Nanobody variants against TON_0187

The target was the UPF0292 protein TON_0187 from Thermococcus onnurineus.

Target sequence: MYAENYKRFEELIDKLREFEGAIIVEGPRDEVALRNLGVRAEIIRLSRLPLSEIALIASSYGEVMILTDFDRKGEELARKLLRYLEGYPCRVDSETRKELKRIAKKDIKGIEDLYGLYLKVISVSDPHLEGIR

Starting nanobody, numbered sequentially along the chain: QVQLVESGGGLVQAGGSLRLSCAASGFTSSRLLMAWFRRAPGKEREFVAAIIARNGITFYTDSVKGRFTISRDHAKNTVSLQMNSLRPEDTAVYYCAAAFMSPSGTNPQLYWGQGTRVTVSA

Predicted starting complex, target first:
Amino acid sequence: MYAENYKRFEELIDKLREFEGAIIVEGPRDEVALRNLGVRAEIIRLSRLPLSEIALIASSYGEVMILTDFDRKGEELARKLLRYLEGYPCRVDSETRKELKRIAKKDIKGIEDLYGLYLKVISVSDPHLEGIR
Amino acid sequence: QVQLVESGGGLVQAGGSLRLSCAASGFTSSRLLMAWFRRAPGKEREFVAAIIARNGITFYTDSVKGRFTISRDHAKNTVSLQMNSLRPEDTAVYYCAAAFMSPSGTNPQLYWGQGTRVTVSA
């Protein structure tokens, strides 16, 4: 990750921590990564249910964030989920994923690796940690 | 045990009205979503209307806005769909659905009724 993006990355992680709606992820490892980051929002994993039904359930939380993986499959899932959610009375955050992808795509492929990347970023950015070996 | 029982389907002429009802049991109230879906012959099941128990917010698919009204009976834990100005394209099996808001870390779950048939003749 380019050093110019470290501050923005930490801001995005803080945004995740403060989010109180529902977050849609692909699987249980994504959920573990978000919990390790201190995310307290409701986390809805994709399942055998159709995406339209996943989106309906998520919309009942009022605010929904889409955090699928950064690969082609994850991008397609995000587009389909956004289309369904726009038909429901909820606020949708699809931009956090796009920003995370833009700044972190060279380092990780998806949300399950987000915690490991965060630990690396804070170890470089924290002057206290720079002196510790 | 989650149970959903629909009623009120039938045959009606275009321009007519029907009221569907869904009795729900086995749910907690704080995060319950109740919804109506429909499946027309040869088509996938599609969303029609929903109501959120905690705040009473309703929403509808575009093709039914202004014609259909979803409502909730607080005393009987039932959800109704008032269908006015019915059209032949509203012909479908209508399904009641409910979502139980489980703790974080569980897969989401929708519970379905058996469906009630609505036929709208030209």

All structures and binding effects here were computed rather than measured, and they may be mistaken.

The first variant combined R31W in CDR1 with T106W, P108Q and L110K in CDR3. It was predicted to bind more weakly than the start. Neither nanobody could be placed reliably on the target, so contacts could not explain the drop. The start remained the working design.

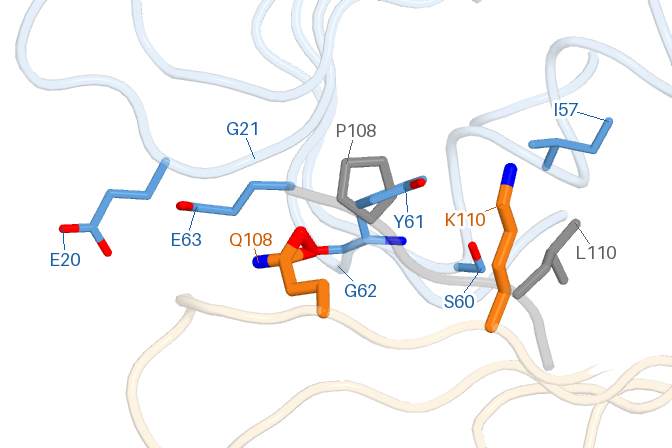
P108Q and L110K near target I57, S60 and Y61, with the old binder laid onto the new pose, old side chains in gray, new ones in orange and target residues in blue. The close-ups each come from a single predicted structure, whose polar contacts are dashed; a bond that most other predictions lack is treated as absent in the text.

With R54W in CDR2, the modelled interaction got weaker. The edit exchanged a flexible, positively charged side chain for a bulky aromatic one, but the pose was uncertain before and after, leaving the cause open. It was not kept.

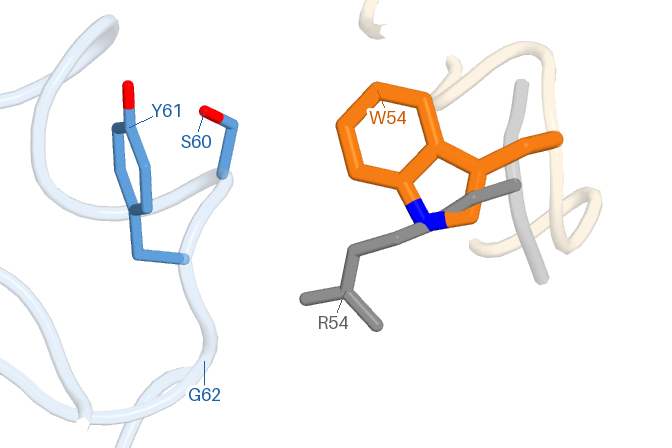
R54W with target S60, Y61 and G62.

R54S put a small polar residue at the same position, and predicted binding was about the same. There was still no dependable pose. Comparison with tryptophan suggested that, in this background, added bulk mattered more than lost charge. The working design retained R54.

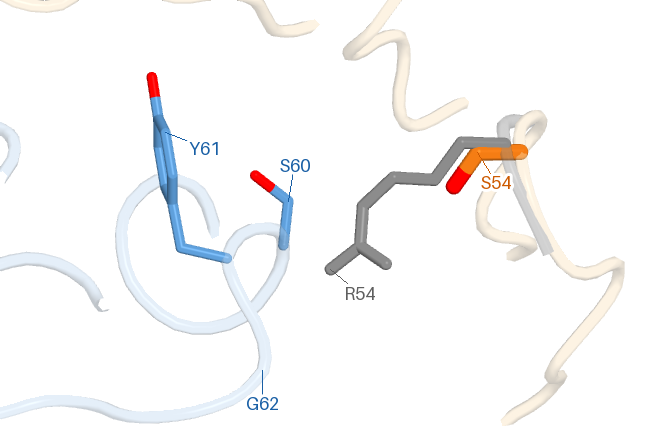
R54S with target S60, Y61 and G62.

The CDR3 pair N107E and L110M was predicted to bind far more tightly. A well-defined complex now appeared. Binder E107 formed a salt bridge with target R45, which the neutral asparagine could not have made. Binder M110 rested against target L49 and E53, where an unbranched, flexible side chain may have fitted better than leucine. The edits came together, so neither could be credited alone, and both entered the working design.

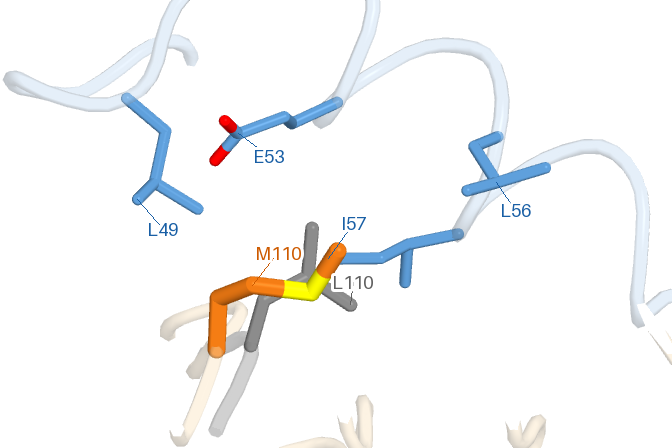
L110M among target L49, E53, L56 and I57.

T106S, also in CDR3, was predicted to stabilize the complex. The threonine had leaned against target E31 and hydrogen-bonded to target R45. The serine instead hydrogen-bonded to E31, lay against R45 and made a backbone-to-backbone hydrogen bond with it. Removing the methyl group while keeping the hydroxyl probably let the loop settle along the target strand that carries R45. The edit was carried forward.

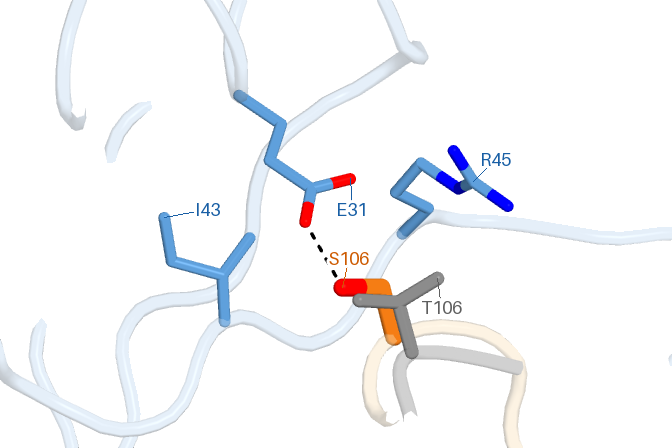
T106S with target E31, I43 and R45.

The next variant changed CDR3 with M101I, S102G, S106G and Q109E, and was slightly inferior by the score. Binder G106 kept the backbone bond to target R45 but lost the serine's bond to E31 and its packing against R45. Binder I101 touched target E42 as well as the methionine's partner, I44, and binder G105 gained a backbone hydrogen bond to R45. Position 102 had no lasting contact either way, and 109 still only grazed target L49 and I57. The lost hydroxyl and a more flexible loop may have outweighed the gains, though the edits were not separated. None was kept.

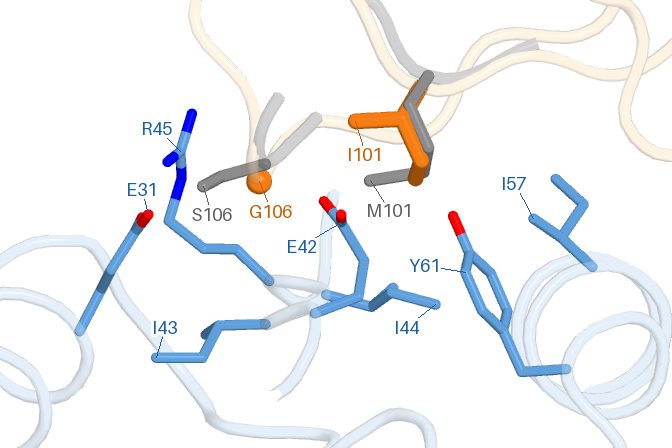
S106G and M101I with target E31, E42, I43, I44 and R45.

Predicted binding was weaker with M101V alone. The methionine had rested on target I44, whereas the shorter valine only brushed target I57 and Y61. Nearby, binder R31 gained a salt bridge to target E42 and contact with Y61, but binder L32 lost its contact with Y61 and binder R54 its hydrogen bond to that residue's backbone. Valine apparently could not fill the same space, and the neighbouring loops adjusted. M101 stayed.

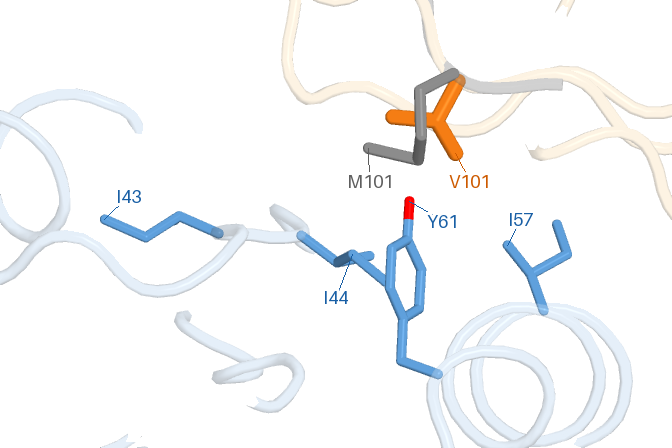
M101V with target I43, I44, I57 and Y61.

A variant carrying L33F in CDR1, R54S, E107H and P108N was predicted to bind far more weakly. In the working design, binder L33 had met target L56, R54 had bonded to the backbone of target S60 and Y61, and E107 had lightly touched target R45. Binder P108 had nestled among target I44, L49 and I57. After the edits, the nanobody had no reliable placement. Putting a polar asparagine into that hydrophobic patch was one plausible cause, but any of the edits could have contributed, and all were dropped.

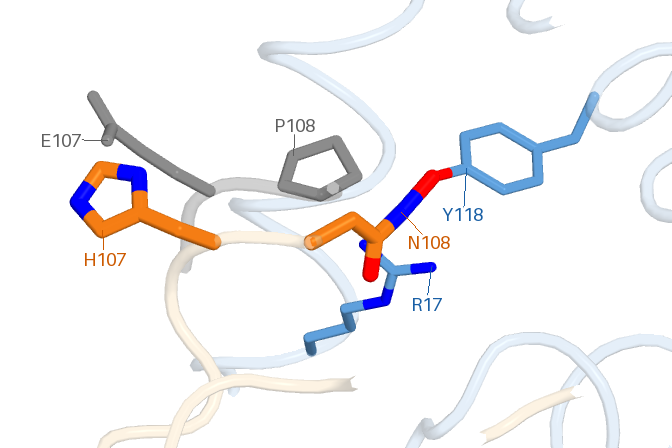
P108N and E107H with target R17 and Y118, the old binder laid onto the new pose.

E107D left the modelled interaction essentially unchanged. The glutamate had made only glancing contact with target R45 in this background, while the shorter aspartate formed a salt bridge with it, and binder W112 gained contact with target E53. These additions brought no clear benefit, suggesting that either acid suited the site. The working design kept E107.

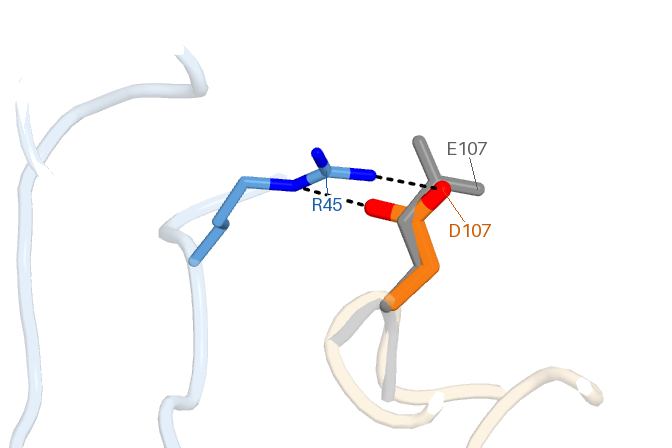
E107D with target R45.

Together, R31L, A53L, G105S and Q109E, spread over all three CDRs, made predicted binding slightly stronger. Binder positions 31 and 53 had no persistent target contact before or after. The faint contact at position 105 moved from target I43 to R45, and position 109 continued to skim target L49 and I57. The contacts did not explain the small gain. All four edits joined the working design.

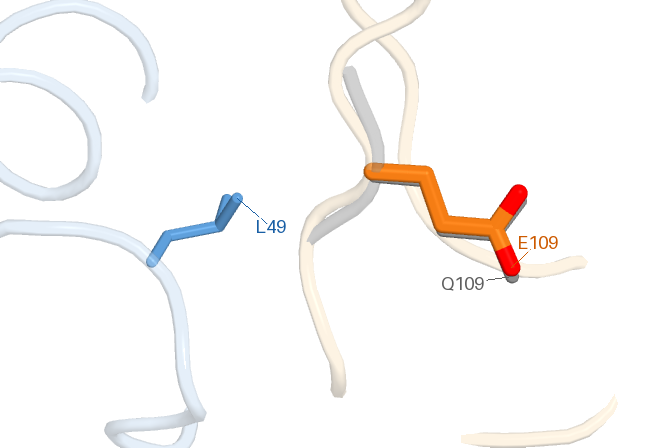
Q109E with target L49.

Pairing M101Y with E107Q was predicted to destabilize the complex. The tyrosine kept the contact with target I44, spread onto E42 and I43, and hydrogen-bonded to the I43 backbone. The glutamine stayed against target R45 but traded the salt bridge, present in the current working design, for a hydrogen bond to target S47. Elsewhere, the binder's own R45 formed a salt bridge with target E53, binder E109 formed one with target R48, and binder S105 gained a backbone bond to target R45. Against that, binder R54 and S106 lost their bonds to the backbone of target Y61 and I43, respectively, and binder I57 left target P89. The new contacts seemed not to repay the displaced ones, and the variant was set aside.

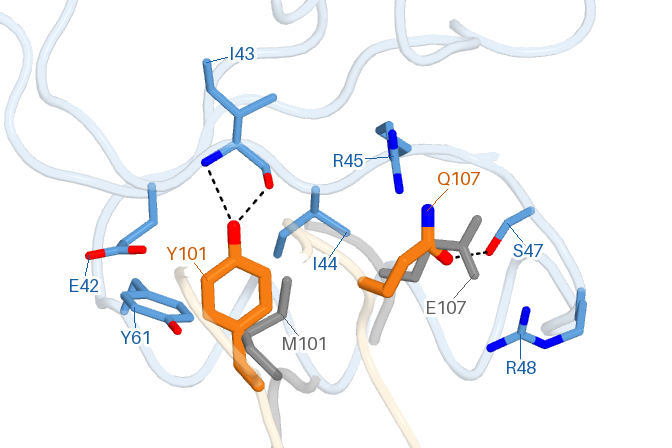
M101Y and E107Q with target E42, I43, I44, R45, S47 and R48.

When M101I was tried by itself, the modelled interaction got weaker. Isoleucine still reached target I44, while binder S105 gained a backbone bond to target R45 and binder E107 a contact with target S47. However, binder R54 now lay against target Y61 without bonding to the backbone of S60 or Y61, and binder I57 lost target P89. A side chain branched near its backbone may have shifted the nanobody at the expense of CDR2, although these losses had not appeared in the earlier combination containing M101I. The methionine was retained.

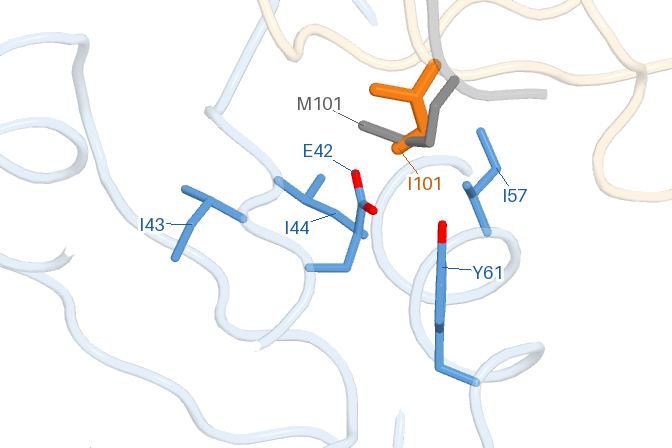
M101I with target E42, I43, I44, I57 and Y61.

The single edit M110R was far inferior by the score. The methionine had lain across target L49, E53 and I57, and with arginine no trustworthy pose remained. Although E53 offered a possible charge partner, the site probably could not accommodate a charged group between its hydrophobic side chains. M110 stayed.

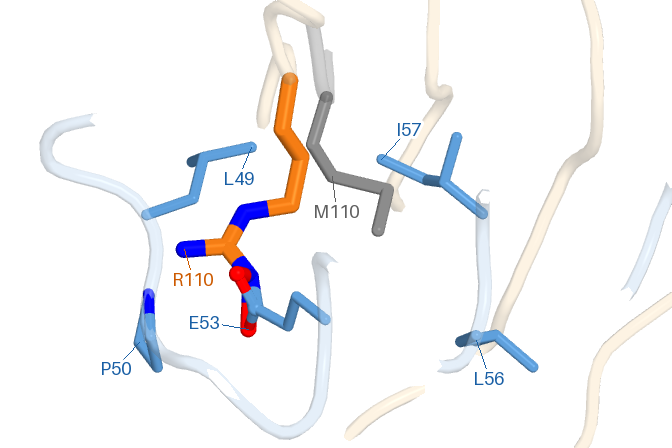
M110R among target L49, P50, E53, L56 and I57.

L32I in CDR1, combined with M101Y, was predicted to bind far more weakly. Binder position 32 moved from target Y61 to target I57. Binder Y101 bonded to the backbone of target I43 but gave up the methionine's contact with I44. Binder S105 gained a backbone bond to target R45, while CDR2 again lost its bonds to target S60 and Y61 and its contact with P89. Reshaping both side chains may have disturbed the fit around Y61, but their shares could not be separated. Neither edit was kept.

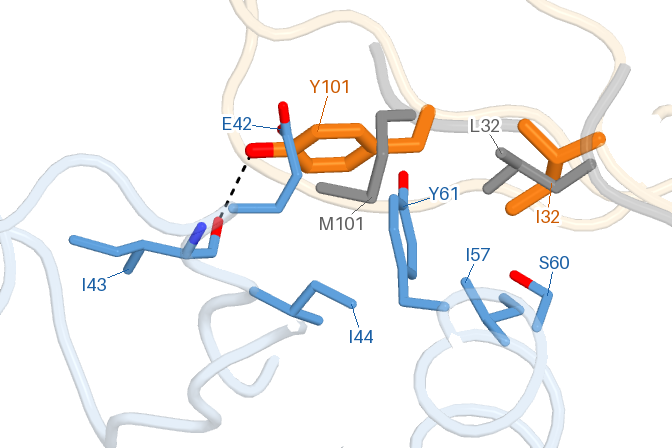
M101Y and L32I with target I43, I44, I57, S60 and Y61.

The best design overall carried R31L, A53L, G105S, T106S, N107E, Q109E and L110M. It had a confidently modelled interface and was predicted to bind far more tightly than the start.

Final sequence: QVQLVESGGGLVQAGGSLRLSCAASGFTSSLLLMAWFRRAPGKEREFVAAIILRNGITFYTDSVKGRFTISRDHAKNTVSLQMNSLRPEDTAVYYCAAAFMSPSSSEPEMYWGQGTRVTVSA

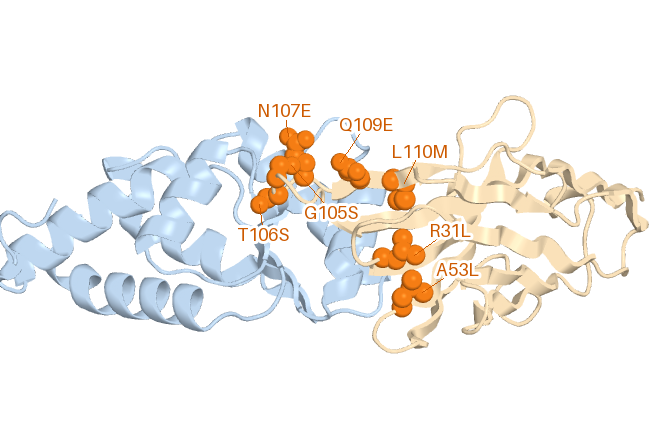
The whole final complex, with the target in pale blue, the binder in pale orange and the side chains that differ from the start as orange spheres.

The predictions favored a CDR3 that met the target's I43 to R45 strand with polar groups and covered the adjoining hydrophobic patch. On the polar side, that meant a small hydroxyl side chain at binder 106, with serine bonding to target E31 and the strand backbone, and an acid of either length at 107 beside target R45. On the hydrophobic side, it meant M101 on target I44, P108 among target I44, L49 and I57, and M110 across target L49, E53 and I57.

Around this core, the favored design covered target L56 and I57 with binder L33, F37, F47 and A99, and met target Y61 with L32. In CDR2, I52 touched target S60, R54 bonded to the backbone of S60 and Y61, and I57 and F59 reached the target loop at Y88 and P89. Most of these positions were never varied alone, so their roles rested on the modelled contacts. The predictions argued against a positive charge at 110 and against valine or isoleucine at 101. They also disfavored tyrosine at 101 and polar replacements for P108, though these were seen only in combinations. Extra contacts generally did not help when they came at the cost of CDR2's hold on the target.